Target, a thiol-disulfide isomerase from an FCB group bacterium: MVLFFSVSLLGCKSTSDNLSWKENLDEALKTAQLENKTVLVNFTGSDWCIWCKRLNEEVFSKPEFAEYAEKNLVLVKIDFPREKEQTQETKFYNQQLAAQYKIEGYPTIVLLRKDGSQLGVTGYQEGGATSYVQHLQSFK

Starting antibody Fv: VH: EVQLQQSGAELVKPGASVKISCKASGYDFTDYYMNWVKQSRGKSLEWIGYIRPFPGLANYNQRFKGKATLTVDKSSSTAYIQLNSLTSEDSAVYYCARFDLRELIGMAYWGQGTSVTVSS VL: DIVMTQTTSSLSASLGDRVTISCRASQDIDDYLNWYQQKPDGTVKLLLYYTDRLQSGVPSRFSGSGSGTDYSLTISNLEPEDIATYYCQQLYNLPWTFGGGTKLEIK

A model of the two together, with the target as the first chain:
């Protein structure tokens, strides 16, 4: 009982459980400016999009992503569900953001600088969380 | 009370530039988008674009790219449109209108309009 | 671009009449449709949003209906202050576009 501080305990206790996905891009941009971070906008179909689910399972839920995101990113989820209920206000907001960024498929990941300018656009990538973090870092 | 007060009418020569202001009051200027809309005499309304006052980034109708530049001054709660290389086809009334992206309402609050006349 | 068509450019009606102004979109716009009133002095006012939701301060004699590509504005019990031009606007996709307007005159 006294030796529960083992490496396995430390390695399993990640910050991924504490990641906050905002639903308001405008608030995220204010946070990113204050904290000197990049905004990651995830345009997703949470309850139908196979590649969106794989991206979440292989990357966003992993401690390697959580560690990178906590220091470097403000996370925004813009969801387009088919079964889950949304208010008309949320549907409109999400639709207008998709129109603004010309979203044509899911998942689409838009990286924004803290000044709101577009740093890059990407999607699902094979290779897991460590590889995906390196992929995100390749946008200058 | 939400108010949008636009600058006065402009009479300008072809090839010149003009800058129209829209001063906002009665709300937090950085929380809402400001739209600009053109109406040529006897014609319908055309959406020019909008600007997020924070961080100051605009999105344009492609028809107006290169013609119009949208900016803001957050300290004075004022939005601007600059029109360049004016021709007679730019003669119109220009409106600012507040947009609430987080609600379905759209353009609920409009400025009074600014007439621009481009005379040869 | 989504084209918004108001085929009636002008109409004339009597006080107390019920009038209907039509607006057609070139594609399904999923009820993201607003109506505006422009008075002769150029003042623009939102009347209805999201097809049938009445803006605050707008009289209940204004109503909206429609779906898909076909929408309408109805004014019941026409009053003198209703002399204006009426525009529809879609907010489904950028660029947002307006109809050509319908000018209402009272006999």
């Amino acid at each position: 009982m006294v030796l529960f501080f083992s490496v396995s305990l430390l390695g399993c206790k990640s910050t991924s459980d504490n990641l906050s996905w905002k639903e308001n891009l405008d608030e995220a941009l204010k946070t990113a400016q204050l904290e000197n971070k990049t905004v990651l906008v995830n345009f997703t179909g949470s309850d139908w999009c196979i590649w969106c689910k794989r991206l979440n399972e292989e990357v966003f839920s992993k401690p390697e992503f959580a560690e990178y995101a906590e220091k470097n990113l403000v996370l925004v989820k813009i969801d387009f569900p088919r079964e889950k209920e949304q208010t008309q206000e949320t549907k409109f907001y999400n639709q207008q953001l998709a129109a603004q960024y010309k979203i044509e498929g899911y998942p689409t990941i838009v990286l924004l600088r803290k000044d709101g300018s577009q740093l890059g656009v990407t999607g699902y990538q094979e290779g897991g969380a460590t590889s995906y973090v390196q992929h995100l870092q390749s946008f200058k | 009370e939400v108010q949008l007060q636009q600058s006065g009418a402009e009479l300008v020569k072809p090839g010149a530039s003009v800058k129209i202001s829209c001063k906002a009051s009665g709300y937090d200027f950085t929380d809402y988008y400001m739209n600009w809309v053109k109406q040529s005499r006897g014609k319908s309304l055309e959406w020019i674009g909008y600007i997020r006052p924070f961080p100051g980034l605009a999105n344009y109708n492609q028809r107006f790219k290169g013609k119009a530049t949208l900016t803001v001054d957050k300290s004075s709660s004022t939005a601007y449109i600059q029109l360049n290389s004016l021709t007679s086809e730019d003669s119109a009334v220009y409106y600012c209108a507040r947009f609430d992206l987080r609600e379905l309402i759209g353009m609920a609050y409009w400025g009074q309009g600014t007439s621009v006349t481009v005379s040869s | 671009d989504i084209v918004m068509t108001q085929t009636t450019s002008s109409l004339s009606a009597s006080l107390g009449d019920r009038v209907t102004i039509s607006c057609r979109a070139s594609q399904d716009i999923d009820d993201y449709l607003n109506w505006y009133q422009q008075k002769p002095d150029g003042t623009v006012k939102l009347l209805l949003y999201y097809t049938d939701r009445l803006q605050s301060g707008v009289p209940s004699r204004f109503s909206g209906s429609g779906s898909g590509t076909d929408y309408s504005l109805t004014i019941s019990n026409l009053e003198p202050e209703d002399i204006a031009t009426y525009y529809c606007q879609q907010l489904y996709n950028l660029p947002w576009t307006f109809g050509g307007g319908t000018k209402l005159e009272i006999k």

The site is mostly helical. Target residues F92, Y93 and Q96 lie under CDR-H3 and the light-chain loops, while D26, L29 and K30 face CDR-H1 and CDR-H2. Antibody residues carry H: or L: for heavy or light, target residues have no prefix, and numbering is sequential along each chain. Every structure and binding outcome here is computed, not measured.

## Variant 1

What does H:R52F + H:L101R + H:L104M do? It is predicted to diminish binding. H:F52 gives up the arginine's salt bridge to D26 and hydrogen bond to Q100, but H:R101 picks up both, and H:M104 keeps the leucine's partners. The contacts don't explain the loss.

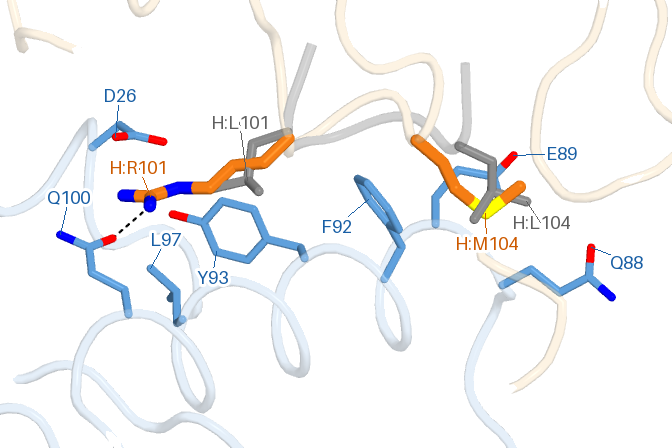
H:L101R + H:L104M near D26, F92 and Q100, with old side chains gray, new ones orange and target residues blue. Only one of the repeated predictions is pictured each time, with dashes for its possible hydrogen bonds; the text counts only contacts that most of the models share.

## Variant 2

How does H:L101R + H:L104M + L:Y32W fare? It is predicted to bind far worse. The original residues cover Q88, E89, F92, Y93 and Q96. The variant cannot be placed reliably on the target, so its contacts are unknown.

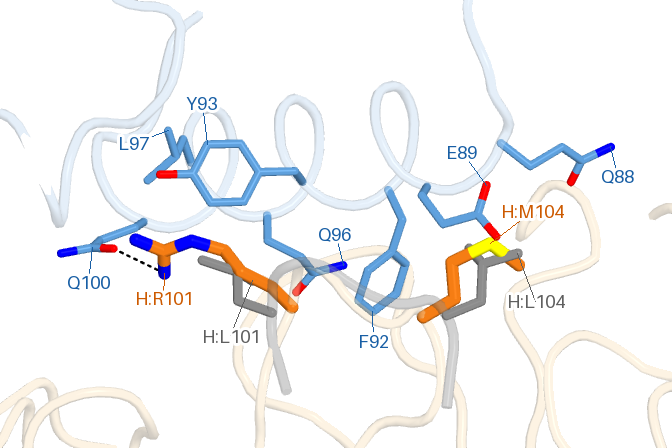
H:L101R + H:L104M beside E89, F92, Y93 and Q96.

## Variant 3

What about H:F54P + L:Y32W + L:Y92D? The predicted loss is large, and no dependable complex emerges. Proline removes a ring lying against L29, K30 and Q33, and aspartate replaces another beside Q95. Losing that packing may be the cause.

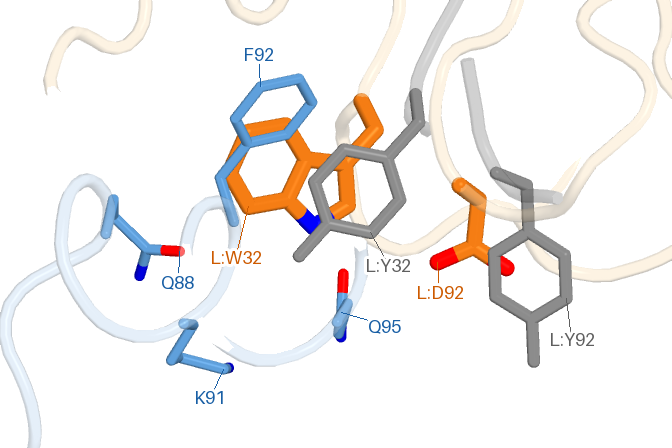
L:Y32W + L:Y92D with K91, F92 and Q95.

## Variant 4

Does H:D100Y + H:L104H help? It is predicted to bind worse. H:Y100 only grazes N24, where aspartate had no stable contact. Histidine still meets Q88, E89 and F92, but may suit that surface less than nonpolar leucine. Despite new backbone hydrogen bonds elsewhere, L:R53 loses its salt bridge to E89.

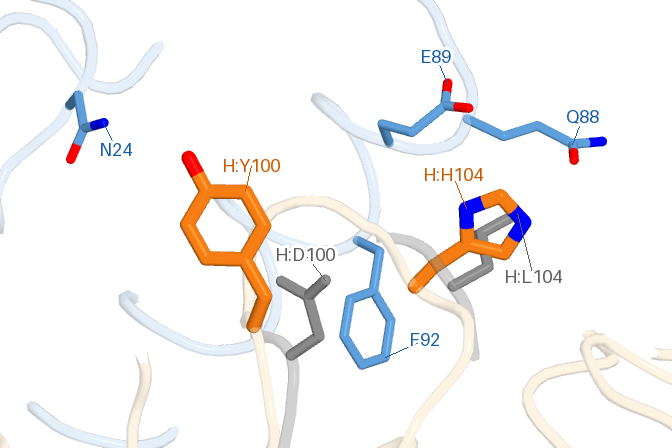
H:D100Y + H:L104H with N24, Q88, E89 and F92.

## Variant 5

What happens with H:L101R + L:Y32W? The pair is predicted to diminish binding. Arginine adds bonds to D26 and Q100, and tryptophan reaches beyond F92 to K91. However, H:R52 loses its Q100 hydrogen bond and L:R53 its E89 salt bridge. Perhaps H:R52 and H:R101 compete for the same partners.

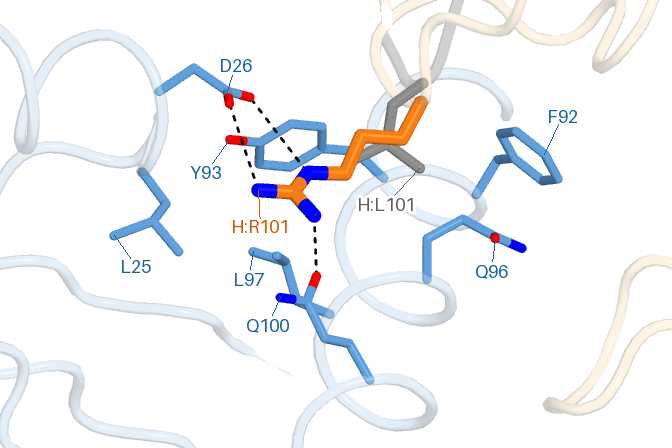
H:L101R among D26, Y93, Q96 and Q100.

## Variant 6

Where does H:F54L + H:P55F + H:L104I lead? To a predicted loss. H:F54 spans L29, K30 and Q33, whereas leucine keeps only K30. The other mutated positions retain their partners, which suggests the missing ring matters.

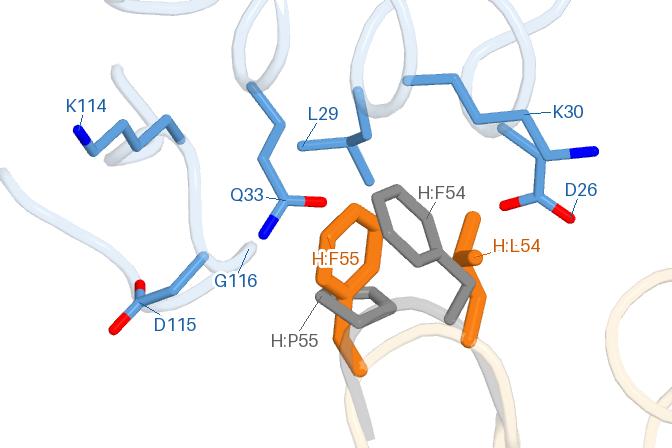
H:F54L + H:P55F facing L29, K30, Q33 and D115.

## Variant 7

Is H:F99L + H:R102I + L:Y92N an improvement? It is predicted to bind much worse. The original side chains rest on F92, Y93 and Q95, respectively. Their smaller replacements may leave gaps, though the modelled complex is too uncertain to tell.

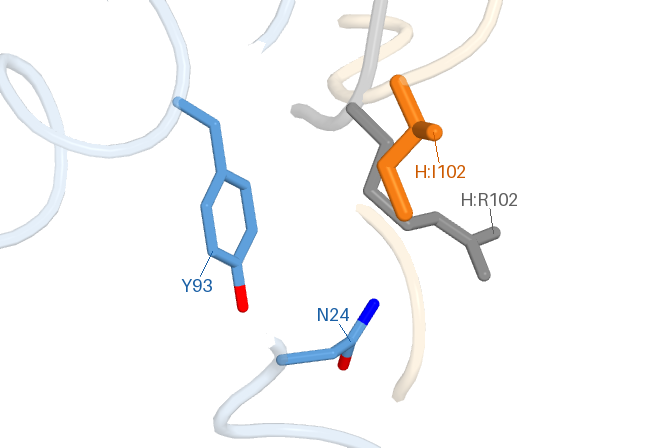
H:R102I next to N24 and Y93.

## Variant 8

What comes of L:Y32W + L:W96Y? The pair is predicted to boost binding and replaces the start as the working design. L:W32 extends from F92 to K91 and Q95, while L:Y96 preserves the hydrogen bond to Q96. The broader ring may help, but L:Y32W also appears in losing variants, so it cannot take sole credit.

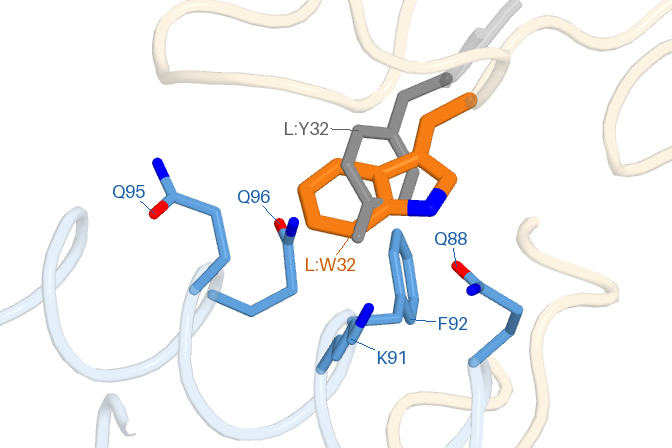
L:Y32W against K91, F92 and Q95.

## Variant 9

How does H:Y33V + H:L104V compare? It brings a large predicted loss. H:Y33 hydrogen-bonds to Q100 in the working design, and H:L104 covers Q88, E89 and F92. Neither valine holds a contact, plausibly for lack of reach, and light-chain packing on K91 and A99 also disappears.

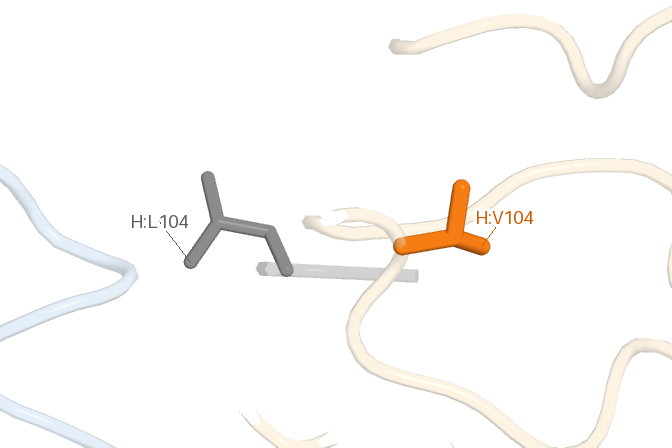
H:L104V, with the old binder overlaid on the new pose and no target residue near enough to draw.

## Variant 10

And H:P55S + L:L91F? Predicted binding drops sharply, leaving no trustworthy arrangement to inspect. In the working design, H:P55 touches D115, while L:L91 sits against F92 and makes a backbone hydrogen bond to Q96. Serine might loosen its loop, or phenylalanine might crowd F92.

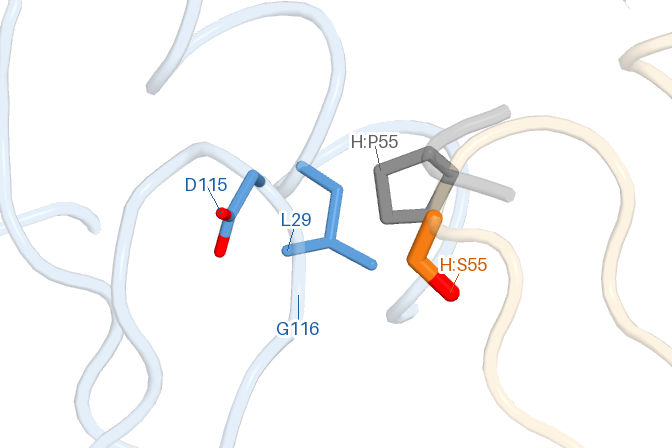
H:P55S near L29, D115 and G116.

## Variant 11

What is the effect of H:L101W + L:W32L? It is predicted to diminish binding greatly, and the new contacts are unresolved. Tryptophan may fit poorly in leucine's place against Y93 and Q96, while L:L32 offers less surface to K91, F92 and Q95.

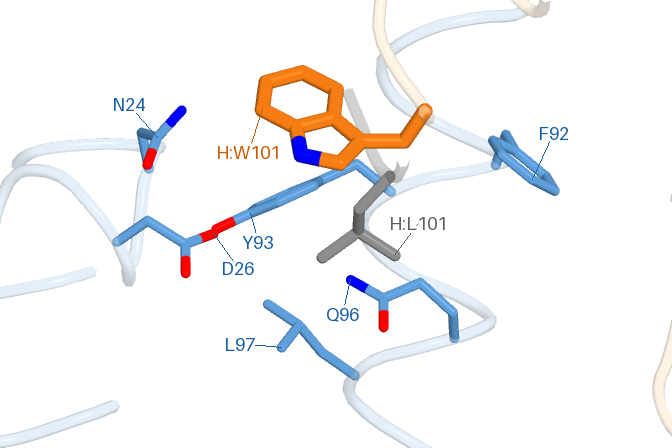
H:L101W beside D26, Y93 and Q96.

## Variant 12

Does H:R52F + H:L101R + H:E103S help? It is predicted to bind better and becomes the working design. H:R101 takes over the D26 salt bridge and Q100 hydrogen bond from H:R52, and H:F52 rests against D26. H:S103 brushes E89 and F92, where glutamate had no lasting contact.

The same arginine relocation appears in variant 1, a predicted loss, so context matters. Removing a negative charge near E89 may help, but the light chain and H:104 differ too.

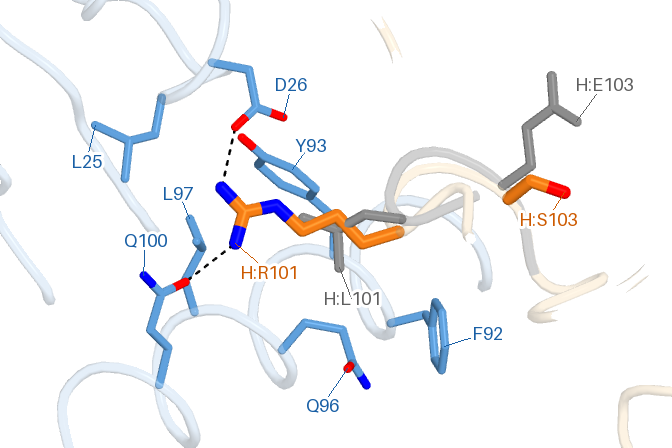
H:L101R + H:E103S with D26, F92, Y93 and Q100.

## Variant 13

What does H:F52I + H:L104F change? Predicted binding is about the same, so the working design stays. Isoleucine only skims D26, phenylalanine keeps leucine's partners, and L:W32 slips off Q95. The changes may be individually tolerated or may offset each other.

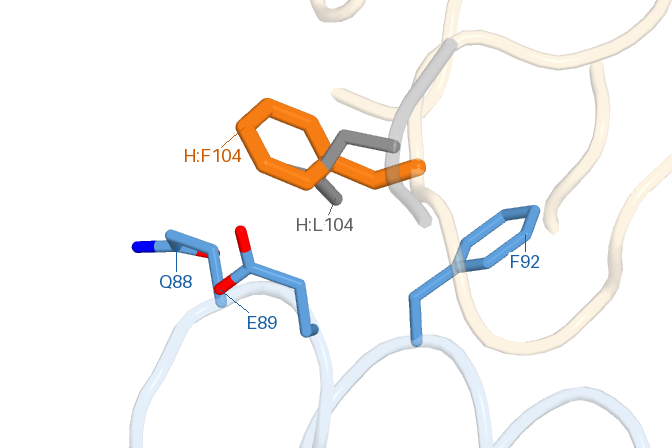
H:L104F over Q88, E89 and F92.

## Variant 14

How about H:Y33D + H:S103N? The result is a predicted loss. Aspartate drops tyrosine's faint contact with Q100, and asparagine brushes E89 but no longer F92. Contacts shift around CDR-H2, and L:Y50 loses its hydrogen bond to Q88. An added negative charge may be unwelcome near D26.

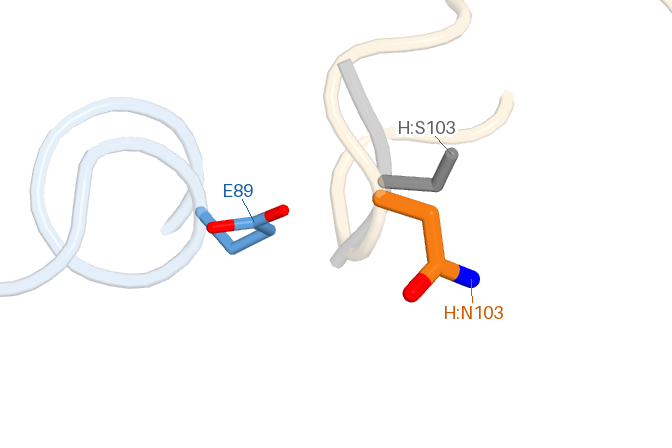
H:S103N beside E89.

## Variant 15

Can H:L104I + L:N93L do better? It is predicted to bind worse. Isoleucine keeps leucine's partners, and L:L93 adds only a glancing contact with Q95 to that with A99. L:W32 leaves Q95, but it also does so in the neutral variant 13, so the cause is unclear.

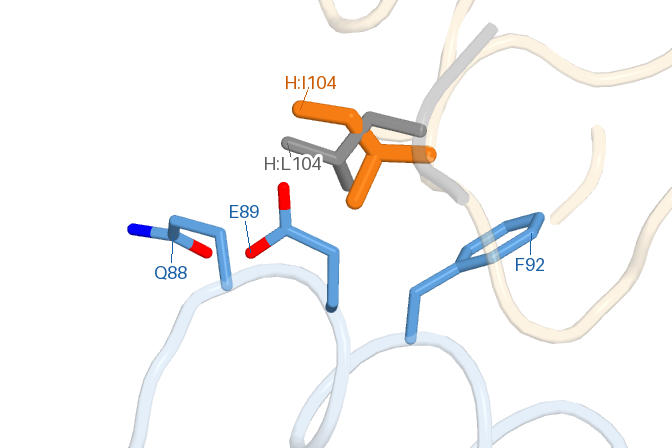
H:L104I facing Q88, E89 and F92.

## Variant 16

What follows from H:P55T + H:L104M? A predicted gain, and both mutations enter the working design. Threonine still meets D115, methionine still covers Q88, E89 and F92, and L:W32 loses Q95. Nothing in these contacts accounts for the gain, and neither mutation is tested alone.

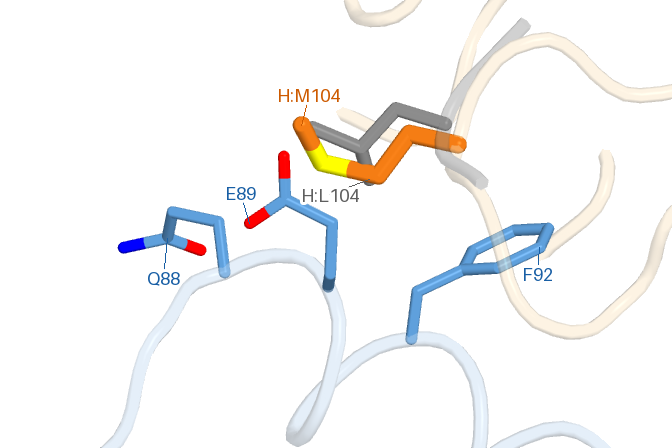
H:L104M against Q88, E89 and F92.

## Variant 17

Does H:Y50N + L:Y92W make a difference? Predicted binding is essentially unchanged, and neither mutation is kept. L:W92 preserves the packing and backbone hydrogen bond at Q95, a bond that needs no particular side chain. H:N50 loses a slight contact with Q100, while H:Y33 gains a hydrogen bond there.

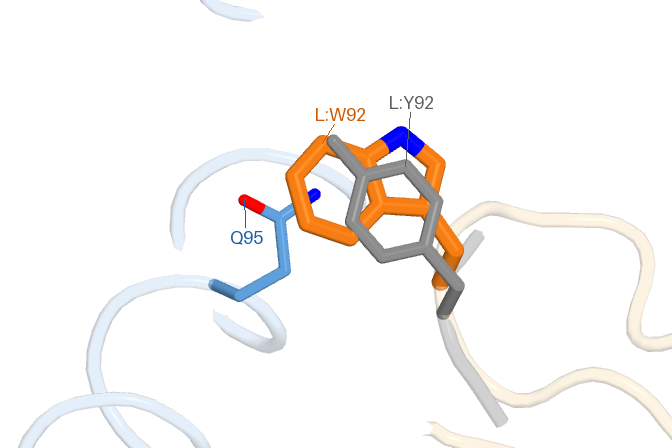
L:Y92W next to Q95.

## What the target wants

The best design is variant 16, predicted to bind far better than the start. It carries H:R52F + H:P55T + H:L101R + H:E103S + H:L104M + L:Y32W + L:W96Y.

Its sequence: VH: EVQLQQSGAELVKPGASVKISCKASGYDFTDYYMNWVKQSRGKSLEWIGYIFPFTGLANYNQRFKGKATLTVDKSSSTAYIQLNSLTSEDSAVYYCARFDRRSMIGMAYWGQGTSVTVSS VL: DIVMTQTTSSLSASLGDRVTISCRASQDIDDWLNWYQQKPDGTVKLLLYYTDRLQSGVPSRFSGSGSGTDYSLTISNLEPEDIATYYCQQLYNLPYTFGGGTKLEIK

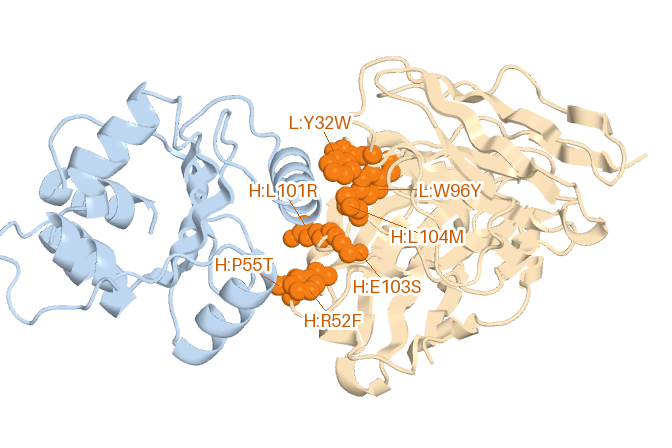
The final complex, with the target pale blue, the binder pale orange and mutated side chains as orange spheres.

The predictions favor generous hydrophobic packing around F92, supplied by aromatic H:F99 and L:W32, by L:L91, and by a sizeable nonpolar residue at H:104. Methionine fills that last position in the best design, though leucine and phenylalanine also fit.

Around D26 and Q100, they favor arginine at H:101 with a nonpolar residue at H:52, at least alongside H:S103 and the light-chain mutations. Nearby, acidic H:D31 pairs with K30, and the H:F54 ring spans L29, K30 and Q33. The target's other glutamines take hydrogen bonds: Q88 from L:Y50, Q95 from the L:Y92 backbone, and Q96 from L:Y96 and the L:L91 backbone.

The predictions disfavor variants that shrink H:F54, H:F99 or L:W32, replace H:Y33 with a small residue, put valine, isoleucine or histidine at H:104, or hold arginines at both H:52 and H:101. Added aromatic bulk at H:101 or L:91 also accompanies large predicted losses. Every variant combines mutations, so these preferences describe combinations more securely than single residues.